Q: The target is a killer toxin Kp4 domain-containing protein from Aspergillaceae.

Target sequence: MKSIAFLLLAVPLSLADNCRPNIQYCGYNLLKRGNYYAQINDALRDANQPTDETHVDQGLFWCTGGANGEITFISFCQSGCHDGGTGRSDWCN

Starting nanobody, numbered sequentially along its chain: QVQLVESGGGLVQAGGSLRLSCTASGYTGKFWSMAWYRQAPGKERELVAAIFYKGITFYADSVKGRFTISRDNTKNTVSLQMDSLKPEDTAVYYCNALLPSRNSGKPDEFWGQGTQVTVSS

Folding the sequences together gives this model.
């Protein structure tokens, strides 16, 4: 009779971060980073852009900072938005 | 051949003021952002203030209320007014600019040479 108990360490997940100021982000990278859906939609509407899933994901945004990690719309990436990697700006293809 | 030229650094007593200026040459369009970073000896370079093409500004918490960034688009100049200076503000200050790439989607990034700010107690 063998009892093997695996102790799973519960690691708390940190689920949300503000964007880094003066960095550009694809919408999908903002969504991975934190609760940006409402801000992305507001930024798209303020720029008179569609708010469908493609414009949300493939929009390019500046992080302007502030208490809520505020963003502003740069452009919609018609050929897709390129992930520039950790700590670096993203850009449109 | 964009070049950023900084000026206005120097030695000042705590509580004093300095105004840094940075002029971009070799580019006649509008920058997407212009910013000031600083680096003290033994520390990582940090963003101090930025101004974006729509006029939105950012300030690091350590300088809010004391520093003011402003831009003159007609001269491609960004300035940093630094008031109520503290010894902790001692660093090399670097001008940074981002502009749209002509040949790719990636924005072009430019840095100035840096200007020393020293705040004596």
């Amino acid at each position: 009779m063998k009892s093997i108990a695996f102790l799973l360490l519960a690691v708390p997940l940190s689920l949300a971060d503000n964007c880094r100021p003066n960095i550009q982000y694809c919408g999908y990278n903002l969504l991975k980073r934190g609760n940006y859906y409402a801000q992305i939609n507001d930024a798209l509407r303020d720029a008179n852009q569609p708010t469908d899933e493609t414009h949300v994901d493939q929009g390019l945004f500046w992080c302007t900072g502030g208490a809520n990690g505020e963003i502003t719309f740069i452009s919609f990436c018609q050929s897709g938005c390129h992930d520039g990697g950790t700590g670096r700006s993203d850009w449109c293809n | 051949q964009v070049q950023l030229v900084e000026s206005g650094g120097g030695l000042v007593q705590a509580g004093g003021s300095l105004r840094l200026s940075c002029t971009a040459s070799g580019y006649t369009g509008k920058f997407w952002s212009m910013a000031w970073y600083r680096q003290a000896p033994g520390k990582e370079r940090e963003l101090v203030a930025a101004i974006f093409y729509k006029g939105i500004t950012f300030y690091a918490d350590s300088v809010k209320g004391r520093f003011t960034i402003s831009r003159d688009n007609t001269k491609n100049t960004v300035s940093l007014q630094m008031d109520s200076l503290k010894p902790e503000d001692t660093a090399v200050y670097y001008c940074n600019a981002l502009l749209p790439s002509r040949n790719s989607g990636k924005p072009d990034e430019f840095w100035g040479q840096g200007t020393q700010v020293t705040v004596s107690s």

A: All structures and binding changes here are computed, not measured.

Q: Does a binder with S33H, L98Y and P107L outperform the starting design?

A: No, it is predicted to underperform. Originally, binder S33 hydrogen-bonds to target N22, while L98 and P107 rest against target W62 and W91, respectively. The variant cannot be placed reliably, so crowding by larger side chains is only a guess. The start remains the working design.

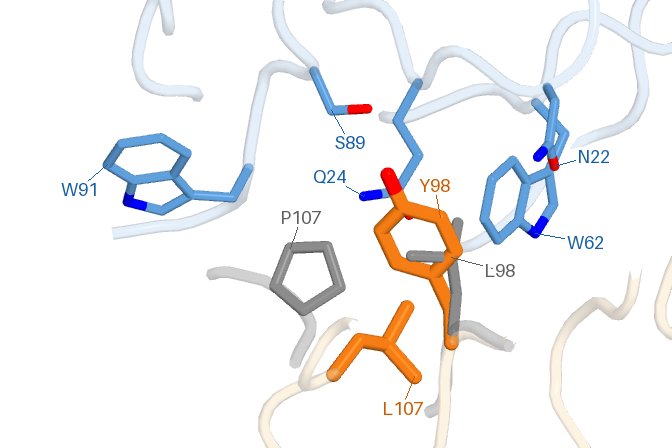
P107L and L98Y overlaid on the earlier pose near target W62 and W91, with old side chains gray, new ones orange and target residues blue. Dashes in these pictures mark polar contacts in a single prediction; the text counts only contacts that most of the models share.

Q: Is F52H with I56A and L98E better, worse or the same?

A: Far better, by prediction, and it becomes the working design. In CDR2, F52 lay against target N22, W62 and T64; histidine keeps W62, reaches I74 and hydrogen-bonds to Q24. Binder position 56 moves from target T64 to W62, and CDR3's position 98 trades W62 for a hydrogen bond to S89.

The binder shifts: its A50 meets target N22 and W62, its W32 swaps W62 for W91, and its Y37 loses a bond to N22. Pairing polar side chains with polar partners plausibly helps, but no substitution earns the credit alone.

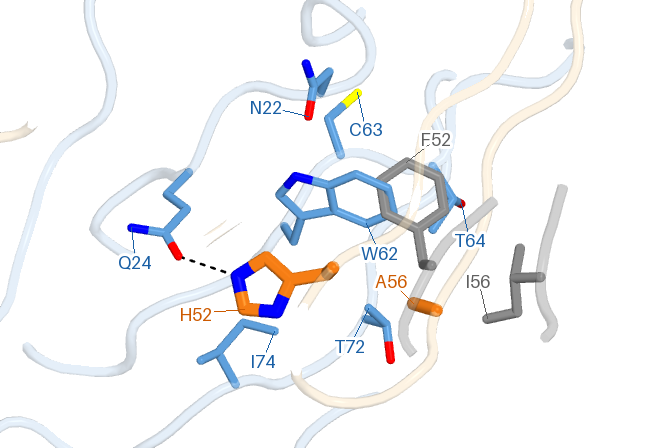
F52H and I56A with target Q24, W62, T64 and I74.

Q: What's the likely effect of F58L, S104G and G105K?

A: Likely a loss in binding. Binder F58 lies on target P21, and leucine adds N22, W62 and T64, while CDR3 positions 104 and 105 still only graze W91. However, binder E98 loses its bond to S89 and K54 leaves target I74, which may outweigh the added packing.

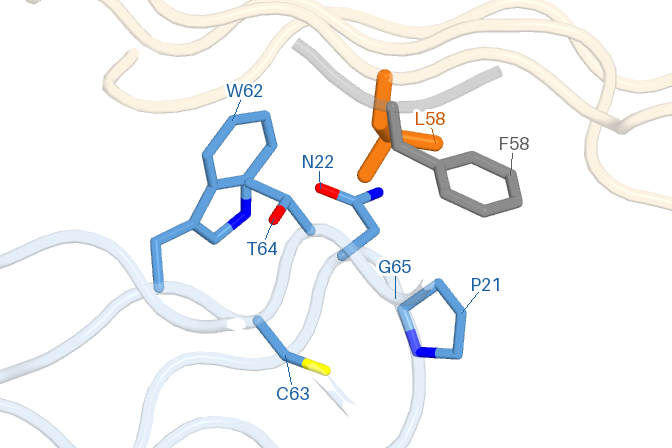
F58L with target P21, N22, W62 and T64.

Q: What affinity change is expected from I51V, T57S and P107E?

A: A predicted decrease. Binder positions 51 and 57 stay peripheral, but glutamate at 107 gives up proline's contact with target W91. Binder W32 and K106 also leave that ring, and E98 loses its bond. Binder S101 reaches W91 and D108 forms a salt bridge with target R88, apparently too little compensation.

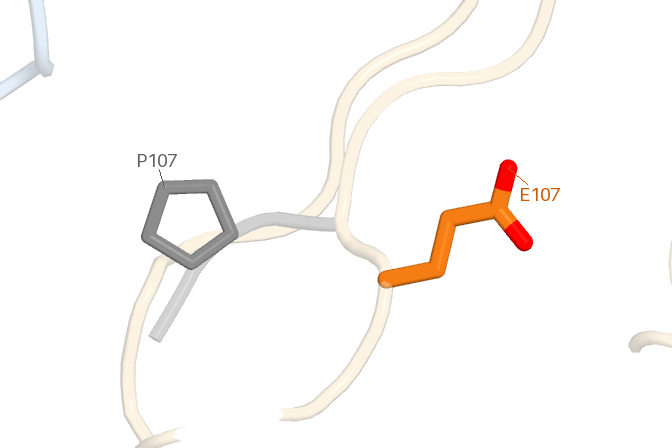
P107E, with the earlier binder overlaid on the new pose.

Q: How does S33L with F58W stack up against the working design?

A: Far behind in predicted binding. Leucine lacks the hydroxyl with which serine can bond to target N22, and tryptophan enlarges the ring that lay on target P21. Either could hurt, but no dependable pose emerges to show how.

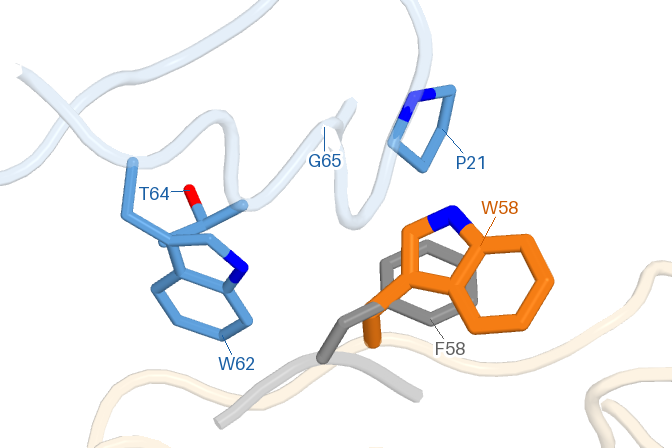
F58W with target P21, W62, T64 and G65.

Q: Following Y53F and G105R, how does the binder compare?

A: It is predicted to bind worse. Binder Y53 and G105 only brush target I74 and W91, respectively, and neither replacement holds a lasting contact. Such small differences don't explain the loss.

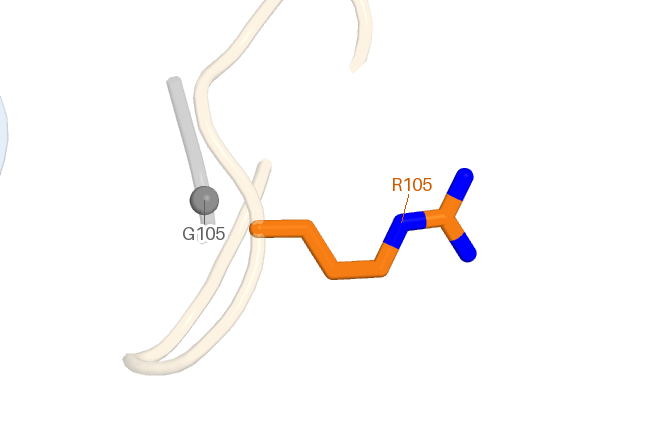
G105R in the binder's CDR3.

Q: Does the variant with S33T, I51F and H52R outperform the working design?

A: No, it is predicted to underperform by a wide margin, with no trustworthy pose. Binder I51 was peripheral, but S33 and H52 bonded to target N22 and Q24. Threonine and arginine can also form hydrogen bonds, so shape may be the difficulty.

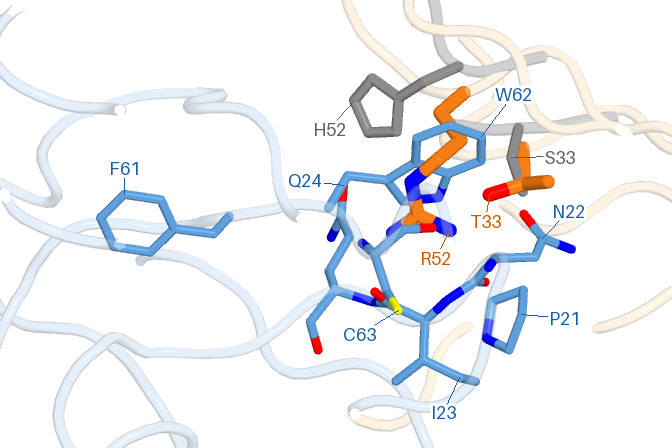
H52R and S33T overlaid on the earlier pose near target N22, Q24 and W62.

Q: Is W32I with P100Q better, worse or the same?

A: Far better in the predictions, and both substitutions join the working design. In CDR1, W32 spanned target Q24, S89 and W91; isoleucine keeps only Q24. Binder position 100 makes no persistent contact before or after. Less bulk or a freer CDR3 backbone might ease the fit, but the contacts don't account for the gain.

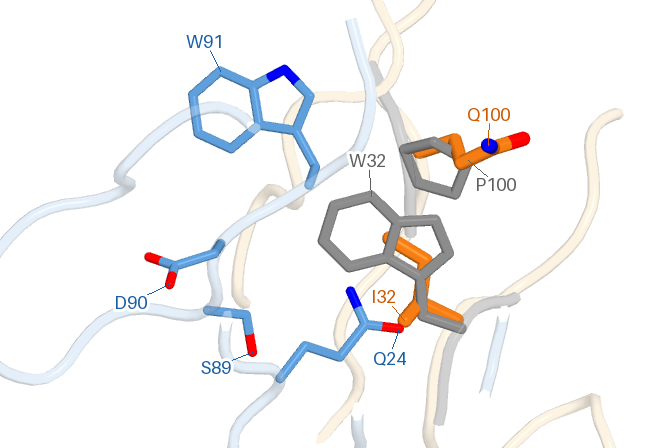
W32I and P100Q with target Q24, S89 and W91.

Q: What are H52M and K106L likely to do?

A: Likely cause a large loss in binding. Methionine still meets target W62 and I74 but loses histidine's bond to Q24, and leucine abandons target W91. The binder shifts, pulling its K54 off I74 and its F58 off G65. Hydrophobic packing alone may be insufficient at 52.

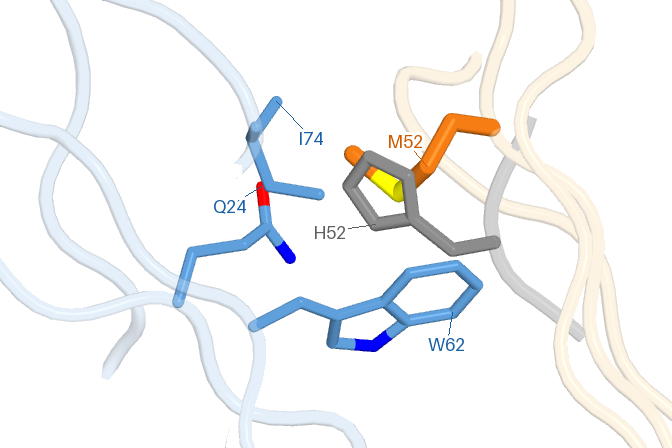
H52M with target Q24, W62 and I74.

Q: What affinity change is expected from K30S and K106R?

A: None to speak of is predicted, so the working design stands. Binder position 30 doesn't engage the target either way. At 106, arginine lies against target W91 as lysine did; both are long, positive side chains suited to an aromatic face.

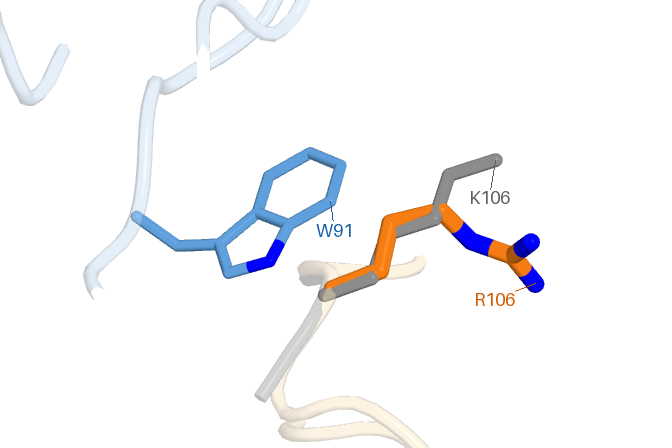
K106R beside target W91.

Q: How do H52E, Y53W and T57F stack up?

A: Far behind, as modelled. Glutamate keeps target W62 but loses Q24 and I74, and the larger rings at binder 53 and 57 still only skim the surface. Binder K54 no longer packs against I74, nor F58 against G65. Polarity alone seems no substitute for histidine, though this round doesn't isolate it.

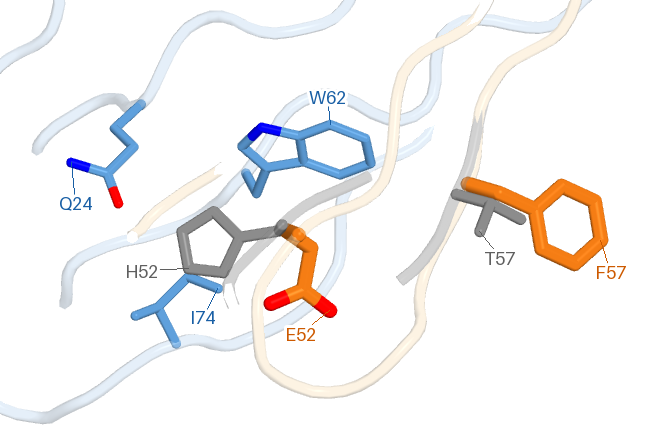
H52E and T57F with target Q24, W62 and I74.

Q: After S33I, A35D and A56T, how does binding compare?

A: It is predicted to be far worse, and the pose is uncertain. Isoleucine cannot reproduce serine's bond to target N22, aspartate puts a charge where alanine grazed that same residue, and threonine adds bulk where alanine met target W62. Any could contribute.

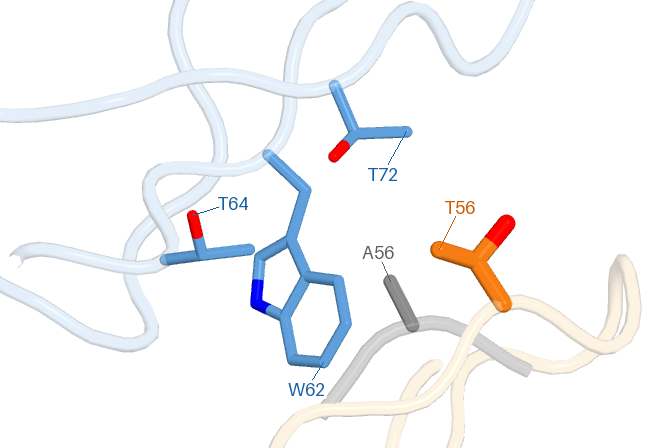
A56T with target W62, T64 and T72.

Q: Does A50V with E109R outperform the working design?

A: No, its predicted binding falls far short. Valine keeps alanine's contacts with target N22 and W62, and position 109 goes from brushing target R88 to hydrogen-bonding with N22's backbone. Binder F58 gains T64, but it and L47 leave target P21, and H52 stops packing against Q24. The new bond may come at the cost of the surrounding fit.

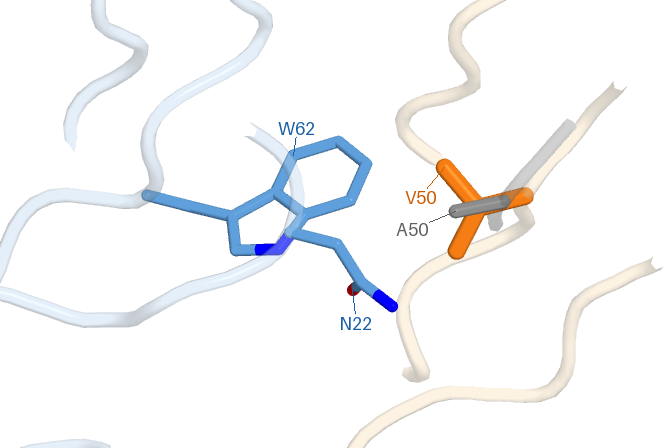
A50V with target N22 and W62.

Q: Are G29Y, G105R and K106R together better, worse or the same?

A: About the same by prediction, so none is kept. Binder position 29 stays unengaged, 106 retains target W91, and 105 goes from grazing W91 to resting on target N93. Binder I32 loses Q24, perhaps offsetting that addition.

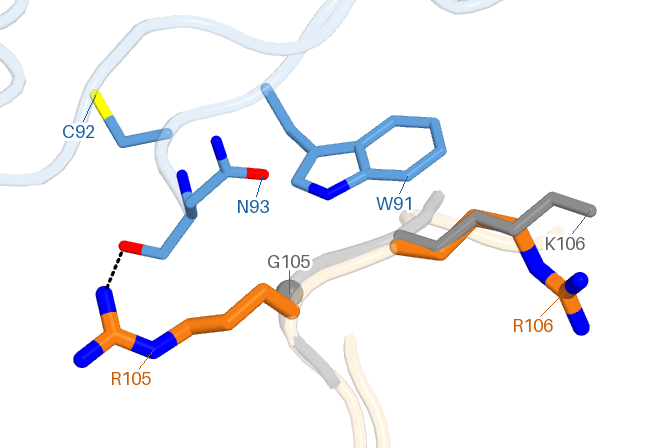
G105R and K106R with target W91, C92 and N93.

Q: What's the likely effect of G105R with D108E?

A: Likely no real change, and the working design stays. Binder R105 again reaches target N93, while neither acid at 108 holds a contact. Reaching N93 seems to add little.

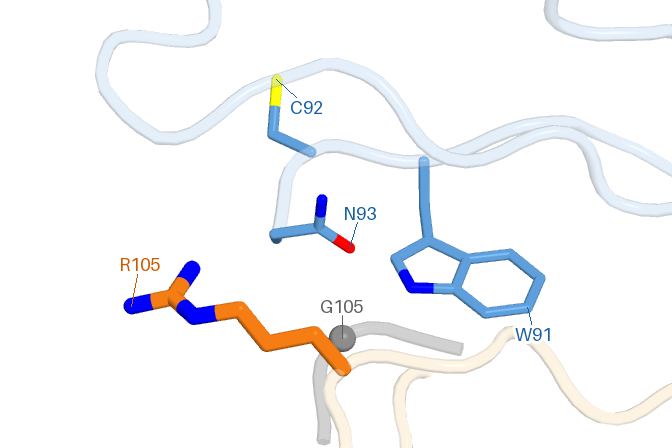
G105R with target W91, C92 and N93.

Q: What affinity change is expected from S33Y and H52Y?

A: A large predicted decrease. Bulky tyrosines replace the binder's hydrogen-bond partners for target N22 and Q24. They may not fit, though without a reliable pose that remains an inference.

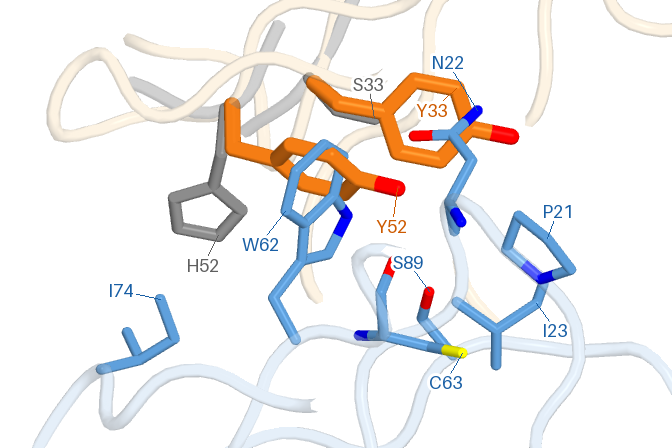
H52Y and S33Y overlaid on the earlier pose near target N22, W62 and I74.

Q: Which design comes out best overall?

A: The one carrying W32I, F52H, I56A, L98E and P100Q. It is predicted to bind far better than the start, with a confidently modelled interface.

Final sequence: QVQLVESGGGLVQAGGSLRLSCTASGYTGKFISMAWYRQAPGKERELVAAIHYKGATFYADSVKGRFTISRDNTKNTVSLQMDSLKPEDTAVYYCNAELQSRNSGKPDEFWGQGTQVTVSS

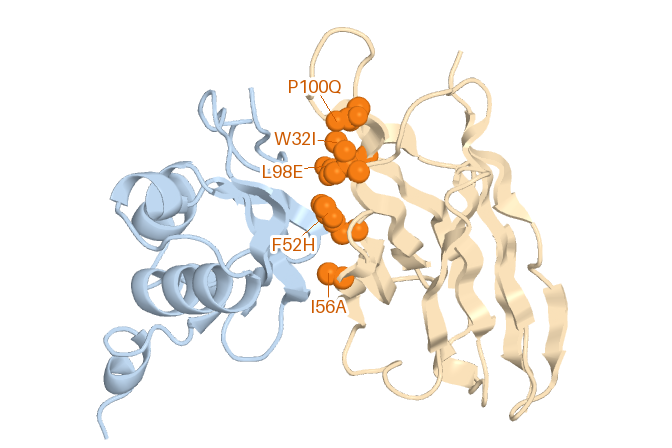
The final complex, with the target pale blue, the binder pale orange and side chains that differ from the start as orange spheres.

Q: What does this target want from a binder?

A: The predictions favor hydrogen bonds set among snug packing contacts. Binder S33 offers a small hydroxyl to target N22, H52 a polar ring to Q24, and E98 an acid to S89, while K54 bonds to I74's backbone. Small alanines at binder 50 and 56 accommodate target W62, hydrophobic L47 and F58 cover P21, and aliphatic I32 meets Q24. Target W91 suits proline at binder 107 and lysine or arginine at 106.

Because the substitutions come in groups, individual preferences are inferred. Still, the predictions argue against enlarging S33, replacing H52, or gaining new contacts at the expense of those with target P21, S89 and W91.